# Editing a nanobody against a Corynebacterium transposase

The target was a Mutator-family transposase from Corynebacterium, possibly just one domain of it.

Target sequence: MTNALTNKVISRVREDLAATYGAAFSDDAFASLLKQHLAEATITDFVPVLVEAEYNNLMSTGHARHDRHYSAAA

Starting nanobody: QVQLVESGGGLVQAGGSLRLSCAASGRTLDNYLIGWFRQAPGKEREIVGAIIWSKGDPYYADSVRGRVTISRDYAQNTVYLQMNSLKPEDTAVYYCAAASLRRLSRRGFIRRFGYWGQGTQVTVSS

Computed backbone of the complex, before any changes:
Amino acid sequence: MTNALTNKVISRVREDLAATYGAAFSDDAFASLLKQHLAEATITDFVPVLVEAEYNNLMSTGHARHDRHYSAAA
Amino acid sequence: QVQLVESGGGLVQAGGSLRLSCAASGRTLDNYLIGWFRQAPGKEREIVGAIIWSKGDPYYADSVRGRVTISRDYAQNTVYLQMNSLKPEDTAVYYCAAASLRRLSRRGFIRRFGYWGQGTQVTVSS
């Protein structure tokens, strides 16, 4: 279960990624990574920073484009 | 303050294995996520995996899934990255980094992952 602090961090991470990547930021890719990590996590407090790090991986390999590759099944 | 020191890097043949260590000192890590990152020449730094220190709960990036294992030794205050089936593409400087629970509310990835080691070189020859 995510608490109020974790939800705040999720919002901040999303804003930081959008600012970093601008027009290349894919909200769908972010939402997919977030959903995947929340479903698998036993402790959700670190999920936002793991999603941020993995989103950066996707952008470094060109895989964070609209809806391809990032919505792969767990 | 947390100080992180990586070790165990070196030259290894393709198909081989290598274990990296990240020794932490300074504070207890009970509220920390310890991550392994790598950076190849001319490329962006990427996460390899991470472990929640207090629970031992590991996470692996898709690019290395199935080839790496992250574990920790609570008594030695050390996190390990075991890499198997190494490929030339795994050649990089490997860093460990720490994110504390308290830092997660900060702005910017660097502030959230606020402690970084100096790195250890891994070179995989064909």

The site was mostly helical. Target Val9, Phe46, Val49, Leu50 and loop residue Ile43 offered a hydrophobic surface, accompanied by charged residues including Arg12, Glu15, Asp16, Glu52 and Glu54.

Every structure and binding outcome here was computed, not measured. Numbering is sequential along each chain rather than following an antibody scheme. Each edit was made to the binder and compared with the baseline, the best design so far, initially the starting nanobody.

## 1. Lys55Trp

Predicted engagement of the target by the Lys55Trp variant waned sharply. In CDR2, Lys55 had rested against target Ile43, but the variant could not be placed reliably. A rigid indole may fit poorly where a flexible chain sufficed.

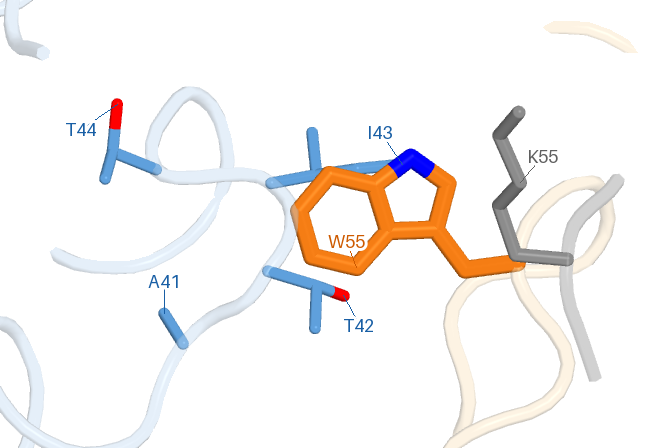
Lys55Trp overlaid on the baseline pose, with the old side chain gray, the new orange, and target residues, including Ile43, blue. Here and below, any dashes link polar atoms that lie close in one sampled model; the text counts only contacts that most of the models share.

## 2. Gly108Arg

The binder bearing Gly108Arg was predicted to stick far worse than the baseline. The backbone of Gly108, in CDR3, had hydrogen-bonded to target Asp16. Despite arginine's complementary charge, no dependable pose emerged, perhaps because the loop needed glycine's compactness or flexibility.

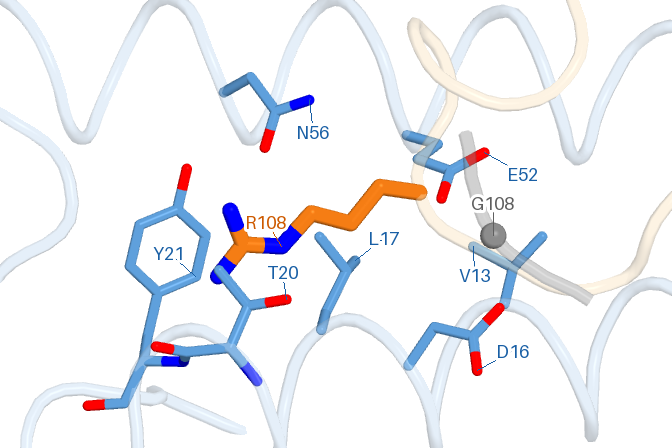
Gly108Arg overlaid on the baseline pose near target Val13, Asp16 and Glu52.

## 3. Ile52Asp

The computed effect of Ile52Asp was strongly unfavorable for binding. Ile52 in CDR2 had lain against target Ile43 and Phe46, whereas the variant's placement was uncertain. Burying a carboxylate against nonpolar groups is costly, a plausible cause.

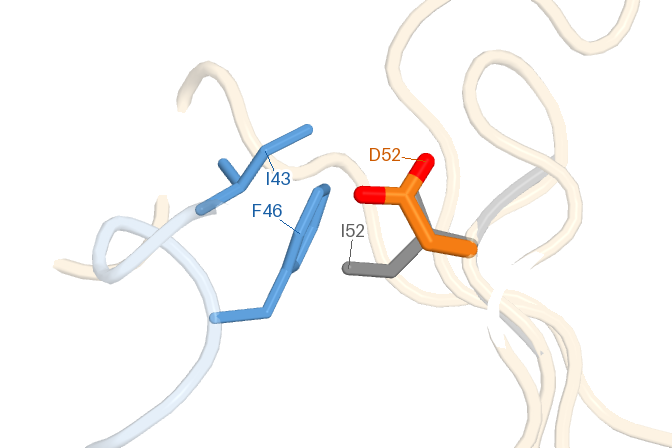
Ile52Asp overlaid on the baseline pose beside target Ile43 and Phe46.

## 4. Ser100Arg

Our model suggested that Ser100Arg hindered recognition of the target. Ser100 in CDR3 had only grazed target Phe46, and arginine found no lasting partner. The pose shifted: binder Leu104 left target Val9, Phe46 and Val49 for Leu5. Binder Phe109 and Asp57 gained packing against target Val9 and Thr42, respectively, apparently too little to compensate.

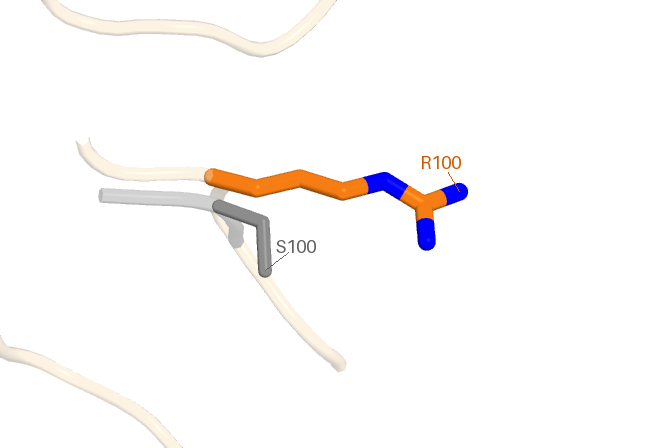
Ser100Arg, with no target residue close enough to draw.

## 5. Tyr59Trp

Tyr59Trp likely disfavored complex formation, and heavily so. Tyr59 in CDR2 had leaned on target His37 and Leu50 while hydrogen-bonding to Glu54. Tryptophan, aromatic but larger and lacking the hydroxyl, yielded no trustworthy pose.

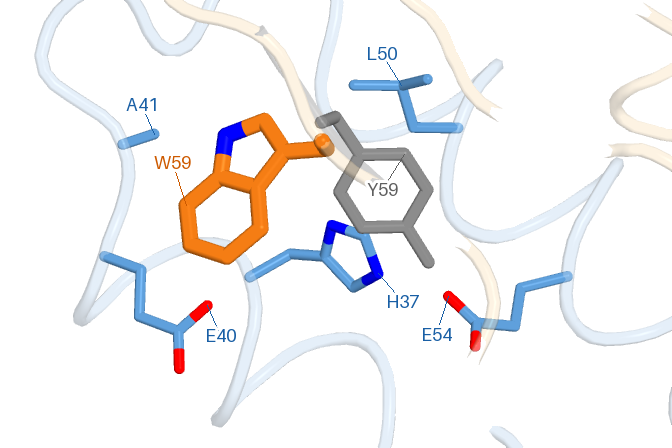
Tyr59Trp overlaid on the baseline pose near target His37, Leu50 and Glu54.

## 6. Asp57Glu

With Asp57Glu, predicted engagement fell steeply. Asp57 in CDR2 had hydrogen-bonded to target Thr42, and the variant's position was unresolved. The charge was unchanged, so the extra methylene may have upset the local geometry.

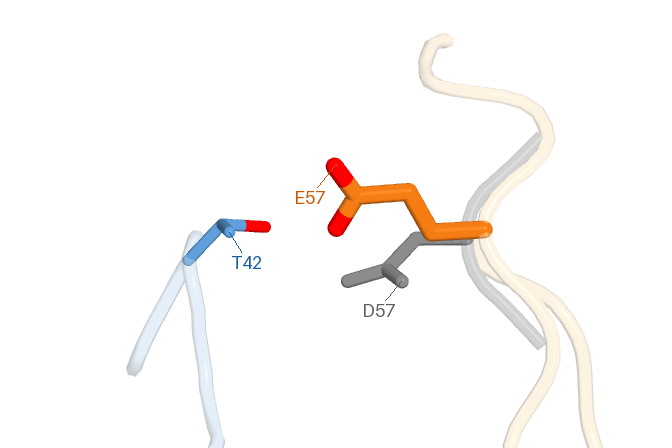
Asp57Glu overlaid on the baseline pose beside target Thr42.

## 7. Tyr59Asn

The Tyr59Asn binder was expected to hold the target far less well than the baseline, and it had no credible pose. Asparagine can hydrogen-bond, but probably lacked the reach for target Glu54 and the surface to cover His37 and Leu50.

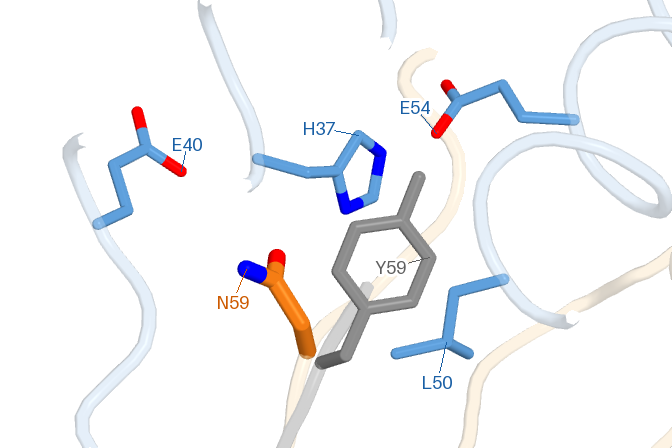
Tyr59Asn overlaid on the baseline pose near target His37, Leu50 and Glu54.

## 8. Leu104Phe

Leu104Phe was computed to be unfavorable for binding. The new CDR3 ring kept leucine's contacts with target Val9, Phe46 and Val49 and added Asp45, while binder Arg112 gained packing against target Glu52. However, binder Phe109 lost target Val49, and binder Arg107 lost its salt bridge to target Glu15. The ring may have crowded its neighbors.

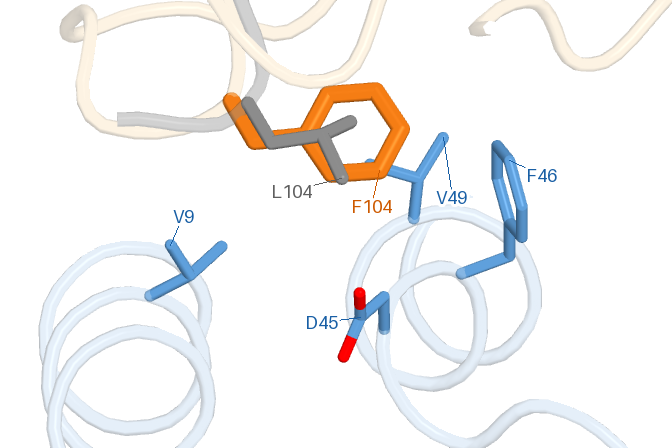
Leu104Phe among target Val9, Asp45, Phe46 and Val49.

## 9. Arg106Phe

The model suggested that Arg106Phe severely hindered recognition. Arg106 in CDR3 had merely brushed target Arg12, yet the variant could not be positioned with confidence. The contacts did not explain so large a loss.

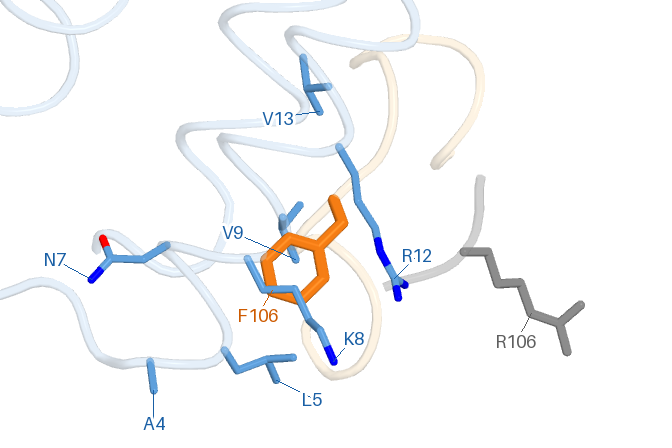
Arg106Phe overlaid on the baseline pose near target Lys8, Val9 and Arg12.

## 10. Leu33Ile

Leu33Ile was predicted to disfavor complex formation greatly. Leu33 in CDR1 had nestled against target Phe46 and Leu50, but its isomer gave no reliable arrangement. Isoleucine branches closer to the backbone, so shape may have mattered alongside hydrophobicity.

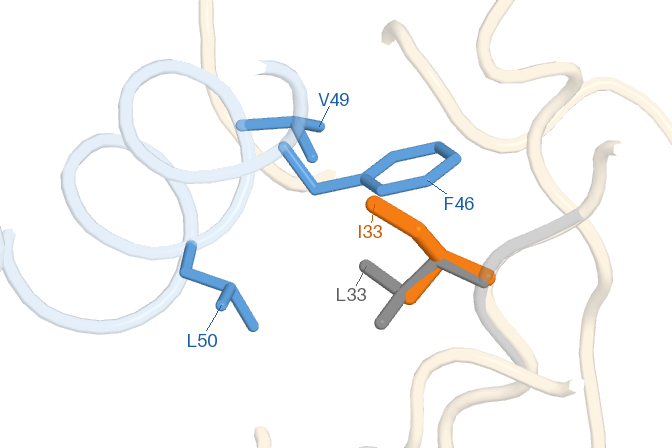
Leu33Ile overlaid on the baseline pose beside target Phe46, Val49 and Leu50.

## 11. Arg107His

Modelled engagement by the Arg107His variant waned. Arg107 in CDR3 had formed salt bridges with target Glu15 and Asp16, despite lying against the like-charged Arg12. Histidine kept that packing and hydrogen-bonded to Arg12 and Asp16. The lost bridges apparently outweighed any relief from repulsion.

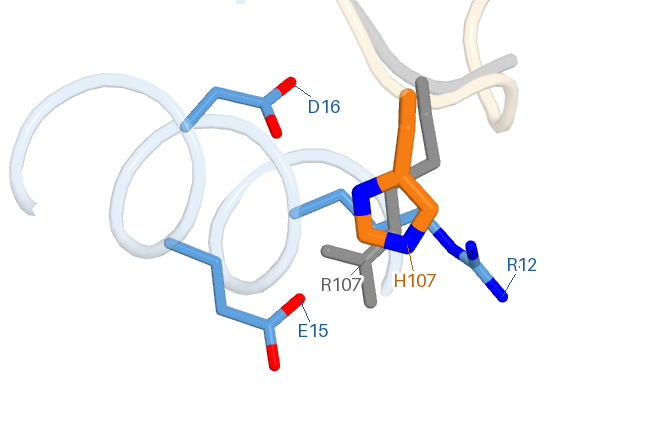
Arg107His with target Arg12, Glu15 and Asp16.

## 12. Ser105Ile

The binder bearing Ser105Ile was predicted to stick better than the baseline. Ser105 in CDR3 had offered just a backbone hydrogen bond to target Arg12. Isoleucine preserved it and settled against target Leu5, Lys8 and Arg12. Lysine and arginine have hydrocarbon stems, which probably suited a nonpolar partner. This design became the baseline.

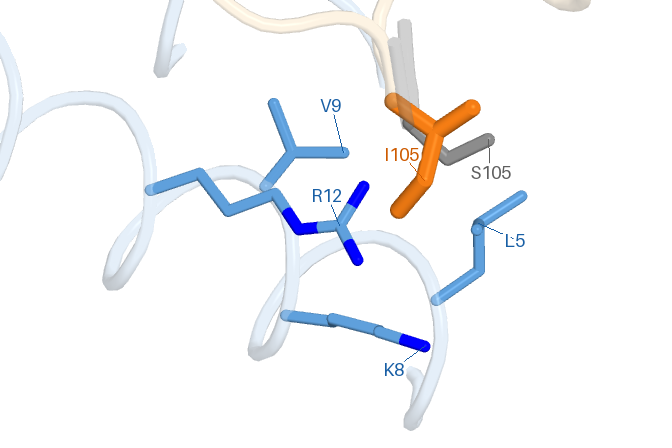
Ser105Ile with target Leu5, Lys8, Val9 and Arg12.

## 13. Leu33Ile

On the new baseline, the computed effect of Leu33Ile was unfavorable, though less drastically than before. Ile33 still met target Phe46 and Leu50, but binder Ile105 lost its packing against target Arg12. The altered branching may have nudged the wider fit.

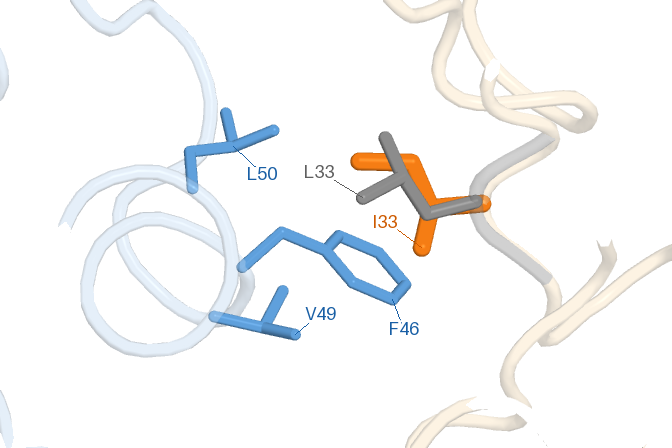
Leu33Ile beside target Phe46, Val49 and Leu50.

## 14. Tyr59Glu

Our model suggested that Tyr59Glu greatly impaired recognition, leaving the pose undetermined. Glutamate removed the ring that had met target His37 and Leu50, and it would probably repel target Glu54, tyrosine's hydrogen-bond partner.

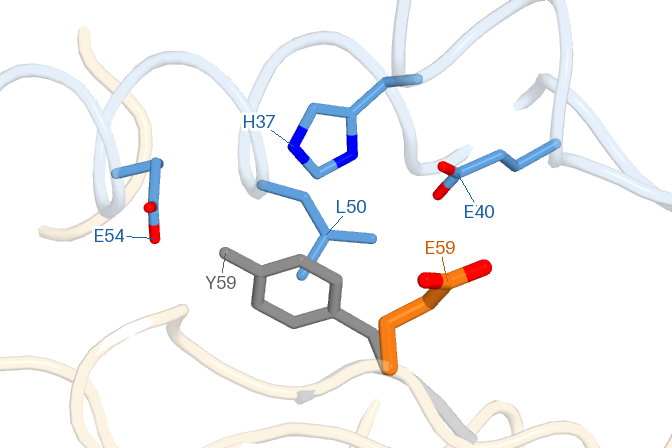
Tyr59Glu overlaid on the baseline pose near target His37, Leu50 and Glu54.

## 15. Phe109Val

Phe109Val likely disfavored complex formation. Phe109 in CDR3 had covered target Val49, Glu52 and Ala53, whereas valine only skimmed Glu52. Binder Ile105 also lost its contact with target Lys8 and both its packing and hydrogen bond with Arg12, suggesting that the ring helped seat the loop.

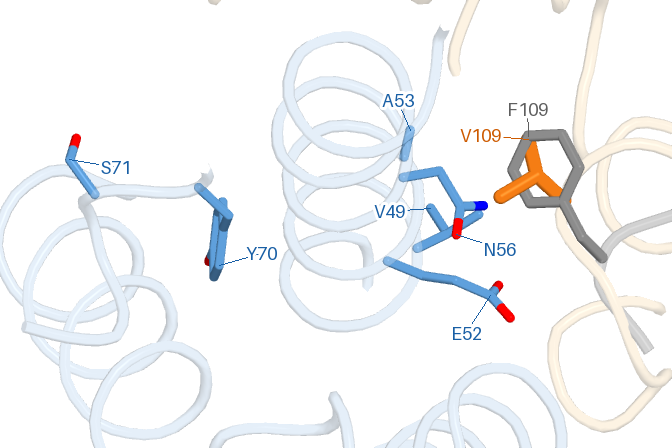
Phe109Val near target Val49, Glu52 and Ala53.

## 16. Leu33Asp

Predicted engagement dropped sharply with Leu33Asp, and no convincing pose was found. Target Phe46 and Leu50, which had accommodated leucine, presumably could not repay the cost of stripping water from a charged group.

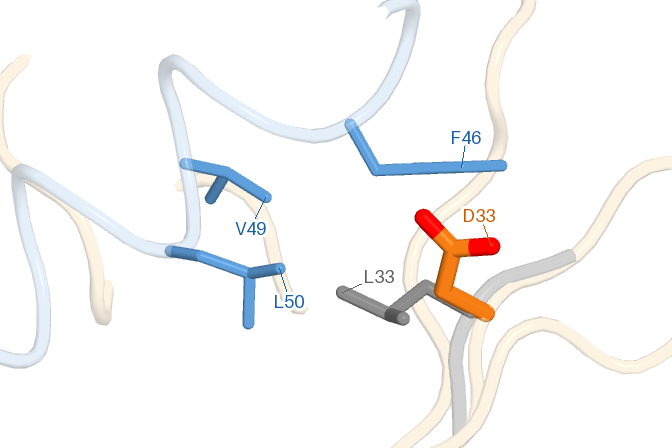
Leu33Asp overlaid on the baseline pose beside target Phe46, Val49 and Leu50.

## 17. Leu104Phe

With Ile105 present, the Leu104Phe binder was expected to stick worse than the baseline. Phenylalanine retained leucine's contacts with target Val9, Phe46 and Val49, but binder Phe109 again lost Val49. The repetition strengthened the case for crowding.

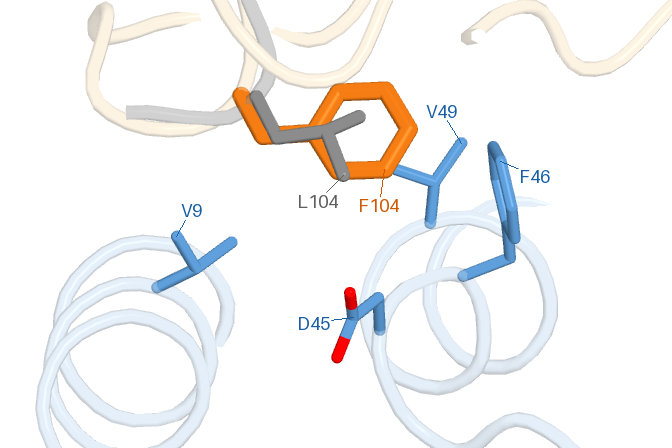
Leu104Phe among target Val9, Asp45, Phe46 and Val49.

## 18. Tyr59Leu

Tyr59Leu was computed to be highly unfavorable for binding, with no well-supported placement. Leucine offered nonpolar surface for target Leu50, but no ring for His37 or hydroxyl for Glu54. Together, the replacements here suggested that tyrosine's shape and hydrogen bonding both counted.

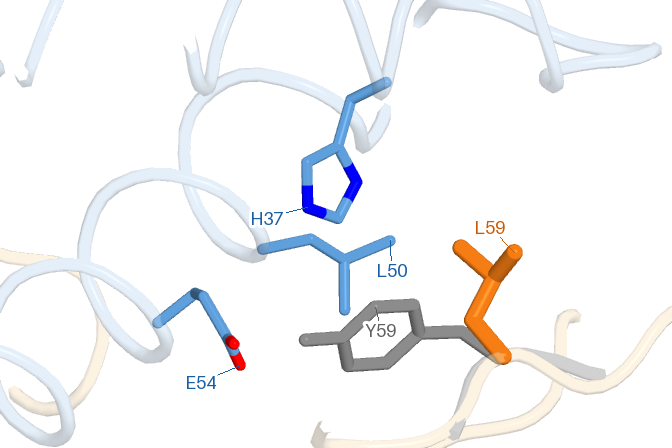
Tyr59Leu overlaid on the baseline pose near target His37, Leu50 and Glu54.

## 19. Ile110Thr

The model suggested that Ile110Thr enhanced recognition of the target. Neither isoleucine nor threonine at this CDR3 position touched the target consistently, so contacts did not explain the gain. An indirect effect on the loop was possible. The edit was kept.

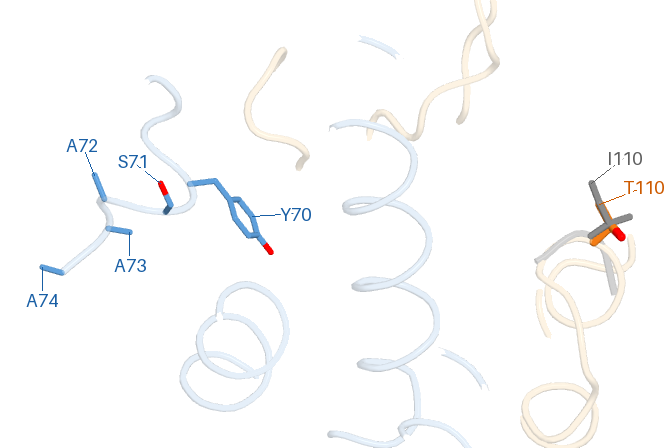
Ile110Thr near target Tyr70 through Ala74.

## What the predictions favored

The best design carried Ser105Ile+Ile110Thr. It was predicted to bind far better than the starting nanobody, although confidence in its interface was only moderate.

Final nanobody: QVQLVESGGGLVQAGGSLRLSCAASGRTLDNYLIGWFRQAPGKEREIVGAIIWSKGDPYYADSVRGRVTISRDYAQNTVYLQMNSLKPEDTAVYYCAAASLRRLIRRGFTRRFGYWGQGTQVTVSS

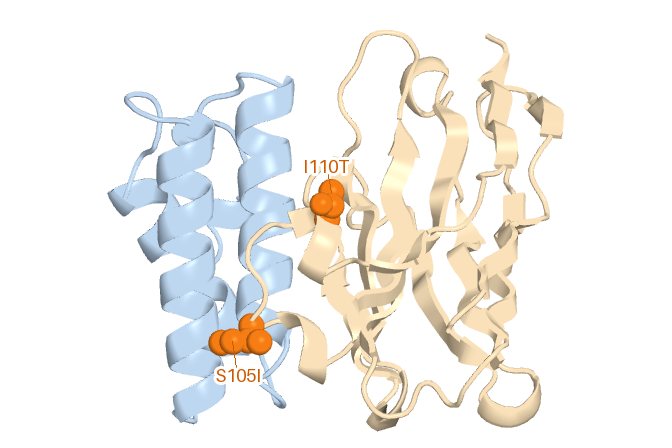
The final complex, with the target pale blue, the binder pale orange, and the side chains changed by Ser105Ile+Ile110Thr as orange spheres.

The predictions favored closely fitted nonpolar side chains over target Val9, Ile43, Phe46, Val49 and Leu50: leucines at binder positions 33 and 104, isoleucine at 52 and a full aromatic ring at 109. Binder Leu101 and Phe113 also contributed contacts but were never varied. Isoleucine at binder position 105 extended this coverage to target Leu5 and the stems of Lys8 and Arg12.

For the polar surface, they favored binder Tyr59 against target His37, Leu50 and Glu54, and a long positive side chain at 107 for target Glu15 and Asp16. Binder Arg112, also untested, bridged to target Asp16 and Glu52, while Gly108 bonded to Asp16 through its backbone. Threonine was preferred at binder position 110 for unclear reasons.

The predictions argued against acids at binder positions 33 and 52, extra bulk at 55, 100, 104 and 108, and every tested replacement of Tyr59. They also favored keeping binder Arg106, despite its marginal contact, and Asp57, although its hydrogen bond to target Thr42 was absent from the final interface. Even conservative swaps such as Leu33Ile and Asp57Glu weakened predicted binding, so this site appeared to demand the right shape as well as the right chemistry.